# Reading a minibinder interface, change by change

Our starting design is a minibinder of 82 residues whose three helices sit against a lipocalin-like domain-containing protein from Pontibacter.

Target sequence: MKKHTLLYFLFLTLCCAAFTSCGDDDDDDVSPNVSLLTNGEWTGSAIYYMGQNVTDDILAEDGFDFSKYTSNFERDGTYIDHYDDAPVVDGTWEYANNERVILFDEGTRGEHQVVISLLNENELHYVQDGLEYRFERN

Starting design: NEELVELFEAFVHERFGPELEEIEAEDGELSPRFKRTFAKLHRRYRARVEGATNIDEFRLLLARFEASAHIAIRREEYQARQ

Backbone model:
């Protein structure tokens, strides 16, 4: 059930509490954070857990190279991720919680959220289940 | 370390068990390739957790397992919807 997924999300969100205090955008007519998220392809650069970079461990032990992972968000509310140039997931996205959260695949079994910890012209960092996924813009 | 193995098994059961059952109920049988992949990840990390000697090592192994499992599950969901 999606309820169990939400329970695990809440259980693992302790590190996300610090980011919910970050306020930034109060423009009435424009959403710069939509432009930032949707303005090109994001390529995986690193995965962190509690300040430790686990990217190389995952590559060495499991053969997953996060630098081959890409994510593209579109203004129409769709997204698609690829790994090694093959699609691995697609669906819908929308902002929540004053654009501090991305809600993926609302209303489906795949519904989940991430908390944005950094978004600027060059980098996107978000946290899911205690793991921080860091992307750089192509 | 059998205490950490018990925590790992509880985590896997609670975090992924219901999600995988839900996928199967809604989209049909999980592919044989996915079943093999997830079972191998599970066995591999169970063995690594059994060899772990402290809580920091355990937490890191849990994080690695979860990242790898997320990718495998999302790929299976995408293929099921195609």

Helix 3 of the binder supplies most of the interface, running from the target's Tyr49 and Leu131, past its Ile58 and Phe64, to its strand spanning Pro87 to Asp90. Helix 2 faces the target's acidic Glu61 and Asp62, while helix 1 gathers around Arg109 in a target loop.

Every structure and every shift in binding here comes from computation, and none has been confirmed by measurement. Each change is made on the best design so far, which we call the working design, and is judged against it.

## I23L

Does I23L raise, lower or preserve binding to the target? It is predicted to lower it. Ile23, in the binder's helix 1, rests against the target's Arg109. Leucine is the same size but branches farther from the backbone, so shape may matter, though the variant has no reliable pose in which to check. We keep the starting design.

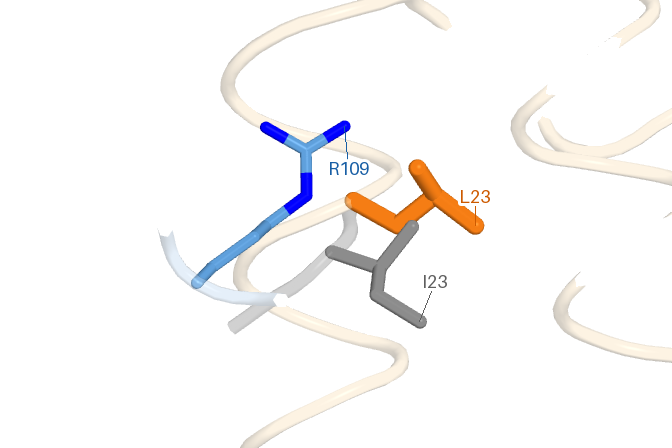
I23L beside Arg109, with the old side chain in gray, the new one in orange and the target's residue in blue. Here and below, any dashes link polar atoms that lie close in one sampled model; a bond that most other predictions lack is treated as absent in the text.

## Y78F

Does the Y78F variant retain, exceed or fall short of the working design's binding? It retains it, by prediction. Tyr78 in helix 3 lies along the target's Pro87, Val88, Val89 and Asp90, and phenylalanine covers the same stretch. The ring appears to do the work without needing the hydroxyl. A tie does not displace the working design, so tyrosine stays.

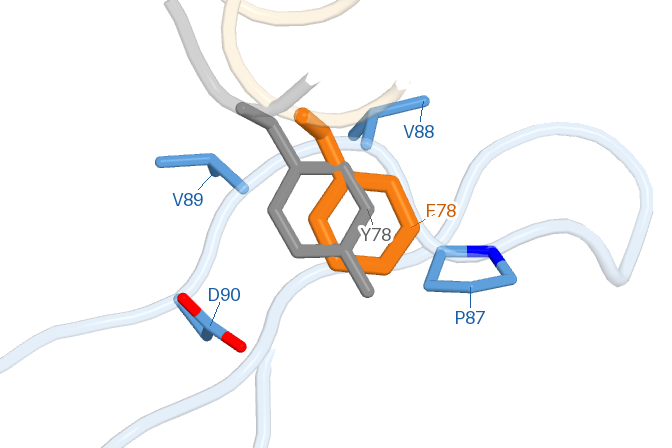
Y78F against the target's Pro87, Val88, Val89 and Asp90.

## S68F

Would ordering S68F give us a better binder than we have now? Yes, the prediction is a far better one. Ser68 in helix 3 offers a hydrogen bond to the target's Asp62, whereas phenylalanine settles against the target's Ile58, Asp62 and Phe64. It probably covers a hydrophobic patch that serine is too small to reach.

Elsewhere, the binder's Arg74 gains a hydrogen bond to the target's Tyr79, while its Arg48 loses a salt bridge to Glu61 and its Ile71 leaves Phe64. S68F enters the working design.

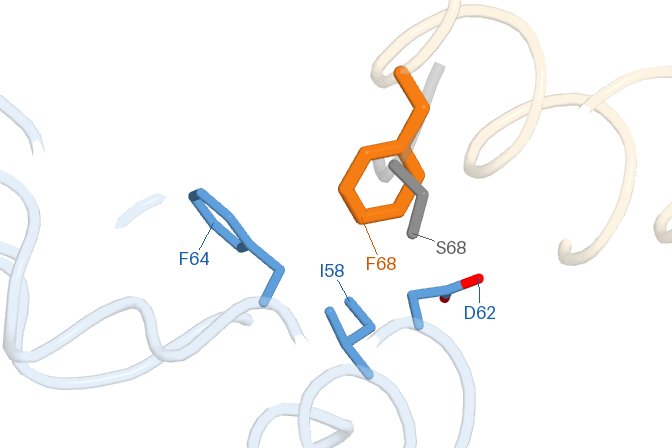
S68F among the target's Ile58, Asp62 and Phe64.

## R75E

Will R75E strengthen binding, weaken it or leave it alone? It strengthens the computed binding. Arg75 in helix 3 hydrogen-bonds to the backbone of the target's Pro87 and leans on Val88. Glutamate only grazes Val88, and the bond from the binder's Arg74 to the target's Tyr79 disappears. These lost contacts do not explain the gain. We carry R75E forward with S68F.

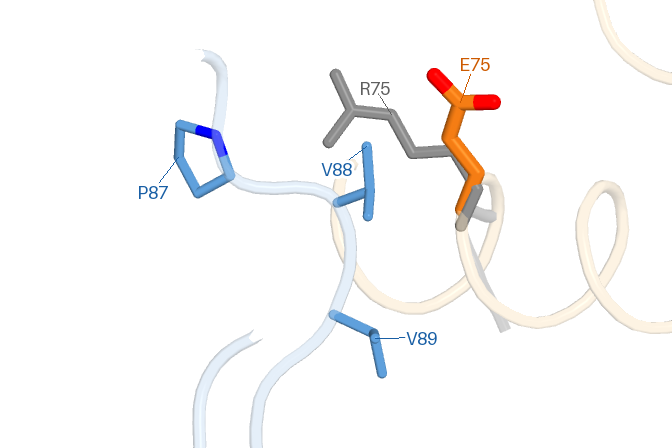
R75E near the target's Pro87, Val88 and Val89.

## F68H

Does F68H match, surpass or fall short of the working design? Its predicted binding falls far short. The binder's Phe68 lies against the target's Ile58, Asp62 and Phe64, and with histidine there the complex cannot be placed with confidence. A smaller, more polar ring is presumably a poor partner for the two hydrophobic residues. Phe68 stays.

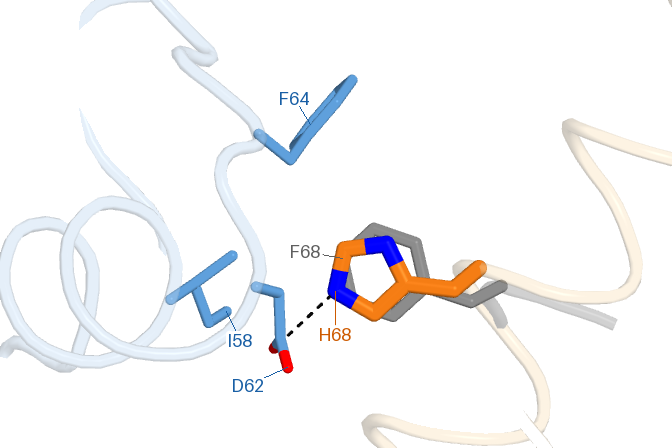
F68H with the target's Ile58, Asp62 and Phe64.

## L60W

If we ordered L60W, would we have a better binder? No, we should expect an equivalent one. In the working design, Leu60 of helix 3 touches the target's Tyr49, and tryptophan reaches Val54 and Ile58 as well. However, the binder's Tyr45 loses its packing against Asp62, and its Arg64 comes away from Ile58. The gains and losses may cancel, and we keep leucine.

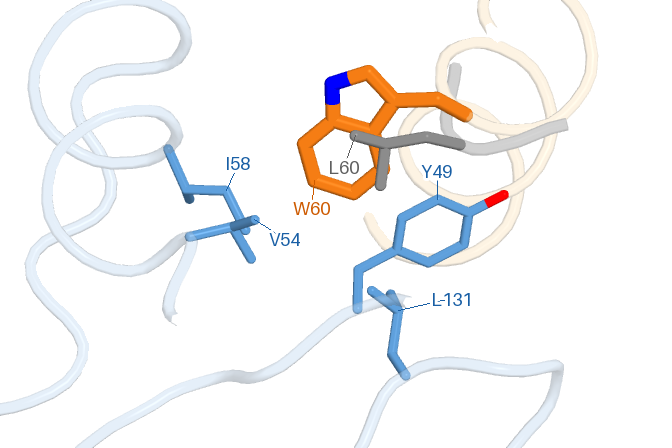
L60W beside the target's Tyr49, Val54, Ile58 and Leu131.

## R64S

Does R64S raise, lower or preserve binding? It lowers predicted binding sharply. Arg64 in helix 3 lies against the target's Ile58 and forms salt bridges with Glu61 and Asp62. Serine, short and uncharged, merely brushes Ile58 and Leu131. Other contacts rearrange, with the binder's Ile23, Glu26 and Asp27 losing interactions with the target's Arg109, but the likeliest cause is losing charge pairing and packing together at position 64. Arginine remains.

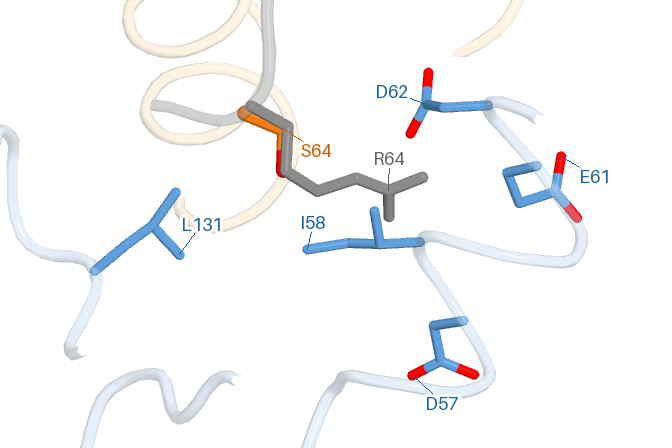
R64S facing the target's Asp57, Ile58, Glu61, Asp62 and Leu131.

## Y78K

Does the Y78K variant retain, exceed or fall short of our current binding? It is predicted to fall short by a wide margin. The binder's Tyr78 covers the target's strand from Pro87 to Asp90, and the lysine variant yields no trustworthy pose. Since phenylalanine is tolerated, this largely nonpolar stretch seems to prefer a flat ring to a flexible, charged chain. We set the change aside.

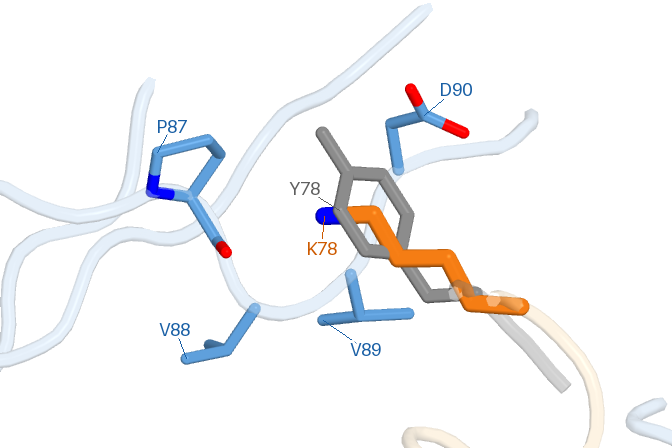
Y78K laid onto the earlier design's pose, by the target's Pro87, Val88, Val89 and Asp90.

## R48L

Would R48L buy us a better binder? No, it is modelled as a worse one. Arg48 in helix 2 rests on the target's Glu61, hydrogen-bonds to its backbone and makes a salt bridge with Asp62. Leucine can form neither polar link and hardly reaches Glu61. The binder's Arg44 picks up a bond to that backbone, apparently without making up the difference. We keep Arg48.

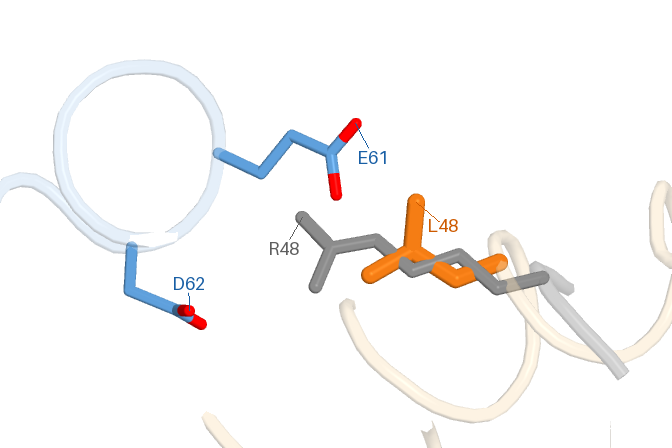
R48L opposite the target's Glu61 and Asp62.

## Y78F on S68F/R75E

With S68F/R75E in place, does Y78F raise, lower or preserve binding? It raises it in this prediction. Both rings on the binder cover the target's Pro87 through Asp90, and the only other difference is that the binder's Arg74 leaves the target's His112, so the contacts offer no clear reason. Notice that the same change only tied in the starting design, which suggests that its effect depends on the surrounding sequence. The working design becomes S68F/R75E/Y78F.

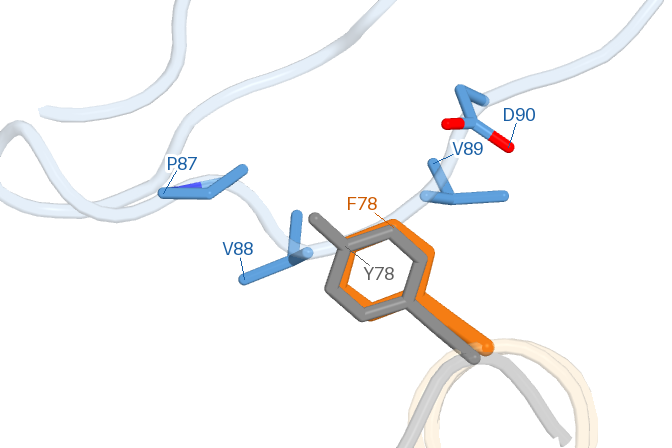
Y78F alongside the target's Pro87, Val88, Val89 and Asp90.

## D27E

Does D27E equal, exceed or trail the working design? It about equals it in predicted binding. Asp27 in helix 1 forms a salt bridge with the target's Arg109, and so does the longer glutamate, probably because a flexible arginine can meet either. The binder's Arg74 also regains contact with the target's His112. Aspartate stays.

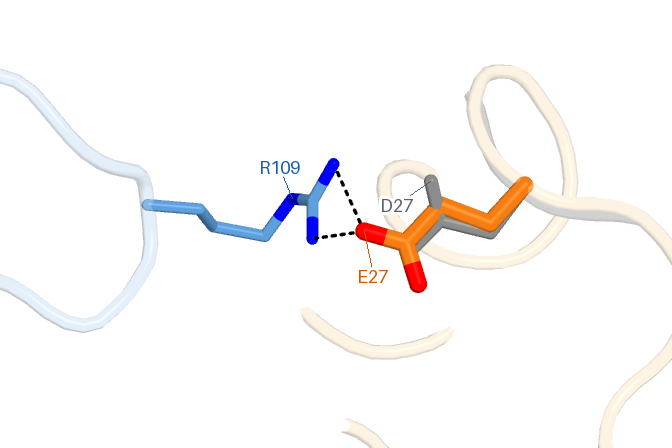
D27E next to the target's Arg109.

## R48Q

Would ordering R48Q improve on the binder we have? No, it is expected to be far worse. Glutamine at this helix 2 position scarcely touches the target's Glu61, giving up arginine's backbone hydrogen bond there and its salt bridge to Asp62. The binder's Ala63 also slips off the target's Tyr49. With both a hydrophobic and a neutral polar replacement losing ground, arginine's charge and reach look important, and we retain it.

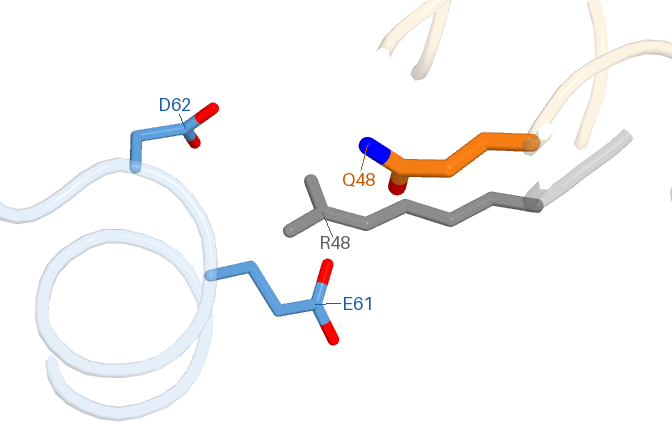
R48Q by the target's Glu61 and Asp62.

## R64V

Does binding rise, fall or hold with R64V? It is predicted to fall. Valine in helix 3 keeps contact with the target's Ile58 and adds Leu131, but forfeits the salt bridges to Glu61 and Asp62. The binder's contacts around the target's Arg109 reshuffle too. Better packing may be why valine costs less than serine did earlier, yet it does not seem to replace the charge. Arg64 stays.

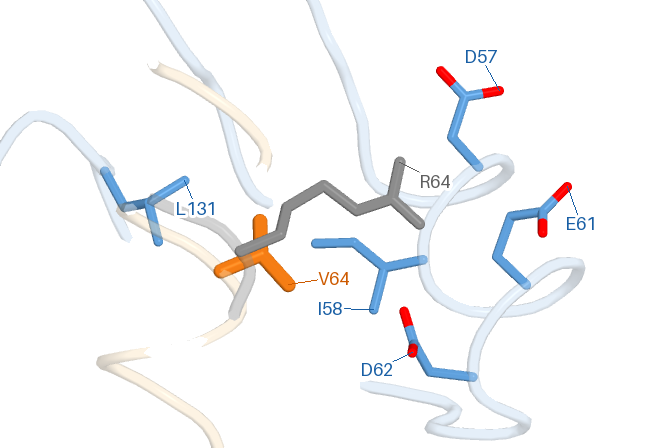
R64V amid the target's Asp57, Ile58, Glu61, Asp62 and Leu131.

## R81K

Does the R81K variant retain, exceed or fall short of the working design's binding? It retains it, as computed. At the end of helix 3, lysine reproduces arginine's salt bridge and backbone hydrogen bond to the target's Asp90, so either positive side chain seems to serve.

The binder's Glu22, Ile23 and Glu26 lose contacts with the target's Arg109 at no evident net cost, which cautions us against blaming such losses in other designs. We stay with Arg81.

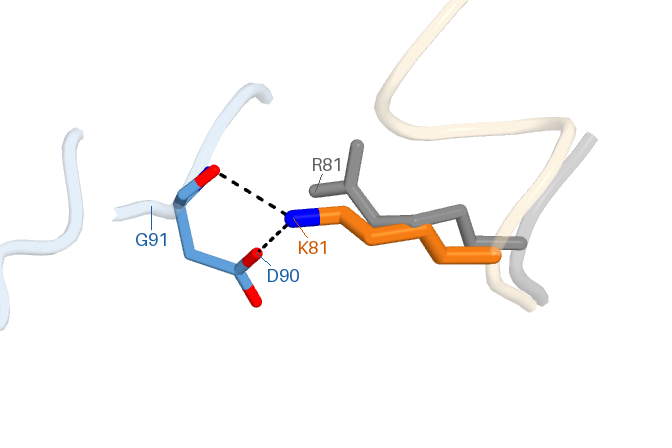
R81K near the target's Asp90 and Gly91.

## A67L

Would we get a better binder by ordering A67L? No, the prediction is a worse one. Ala67 in helix 3 only skims the target's Leu131 and Tyr133. Leucine presses against both, the binder's Ile71 regains the target's Phe64, and helix 1 rearranges around Arg109. The added contacts do not account for the decline, although a larger side chain might crowd a close approach between the proteins. Alanine remains.

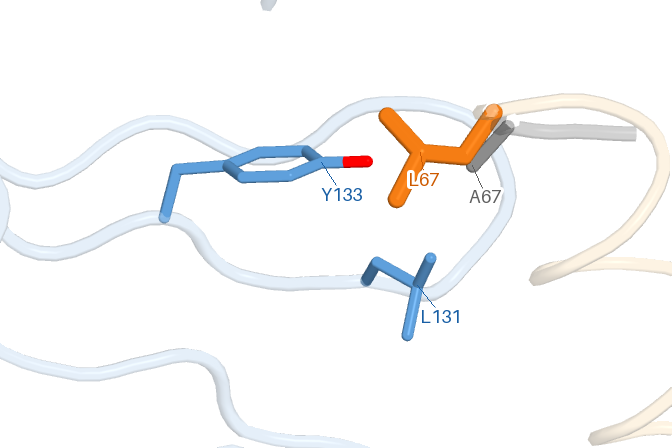
A67L against the target's Leu131 and Tyr133.

## A63E

Does A63E increase, reduce or maintain binding? It greatly reduces the modelled binding. Ala63 in helix 3 nestles against the target's Tyr49 and Leu131. Glutamate adds a hydrogen bond to Tyr49 but trades Leu131 for Asp129, while the binder's Leu60 loses the target's Val54. Bringing two negative charges together at the expense of hydrophobic contact probably outweighs the new bond. We keep Ala63.

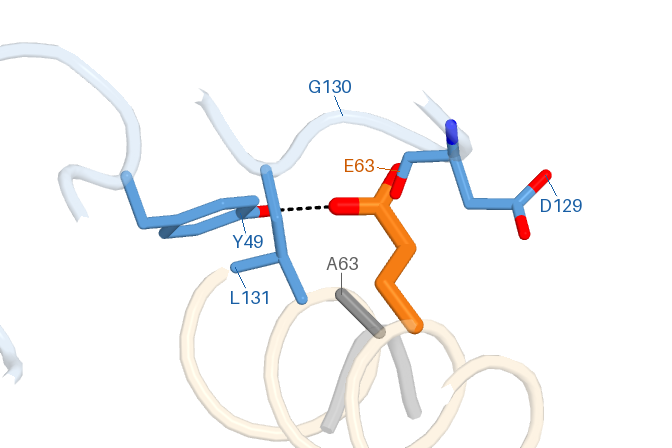
A63E with the target's Tyr49, Asp129, Gly130 and Leu131.

## R74L

Does R74L match, beat or fall short of the working design? It falls far short in predicted binding. Arg74 in helix 3 makes only glancing contact with the target's Val88 and Val89, while leucine sits against Val89 and Gly110. The binder shifts, however, and its Tyr45, Leu60 and Ala63 lose their packing against the target's Asp62, Val54 and Tyr49, respectively. A local gain seems to cost the fit elsewhere, and Arg74 stays.

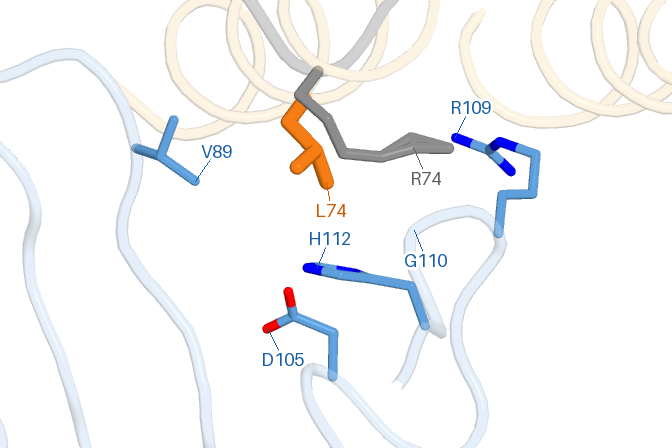
R74L among the target's Val89, Asp105, Arg109, Gly110 and His112.

## What this target wants

The best design overall is S68F/R75E/Y78F. It is predicted to bind far better than the starting design, and its interface is modelled with confidence.

Final design: NEELVELFEAFVHERFGPELEEIEAEDGELSPRFKRTFAKLHRRYRARVEGATNIDEFRLLLARFEAFAHIAIREEEFQARQ

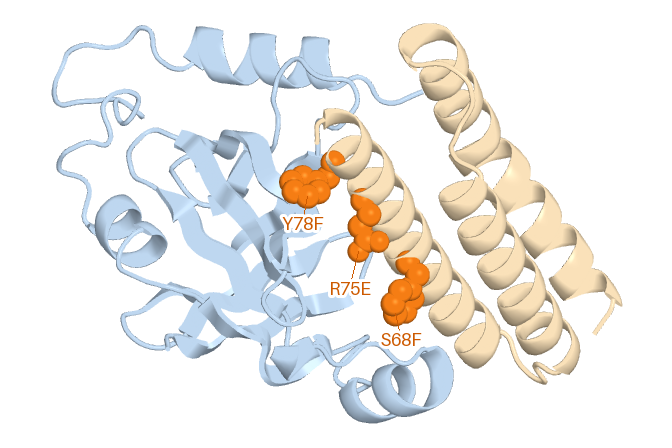
The final complex, with the target in pale blue, the binder in pale orange and the side chains of S68F/R75E/Y78F as orange spheres.

The predictions favor two aromatic anchors on the binder's helix 3. Phe68, the source of the largest gain, covers the target's Ile58 and Phe64, and Phe78 lies along its strand from Pro87 to Asp90. They also favor arginine at binder positions 48 and 64, facing the target's Glu61 and Asp62, and small side chains at 63 and 67, near its Leu131. The binder's Ile23, Arg74 and Glu75 are preferred over the alternatives tried, for reasons that their own contacts leave unclear.

The binder has more freedom at position 27, where either acid serves, at 81, which accepts arginine or lysine, and at 60, which accepts leucine or tryptophan. The predictions argue against polar or charged replacements for the two rings, neutral residues at 48 or 64, an acid at 63, and leucine at 67 or 74, even where it adds local contact.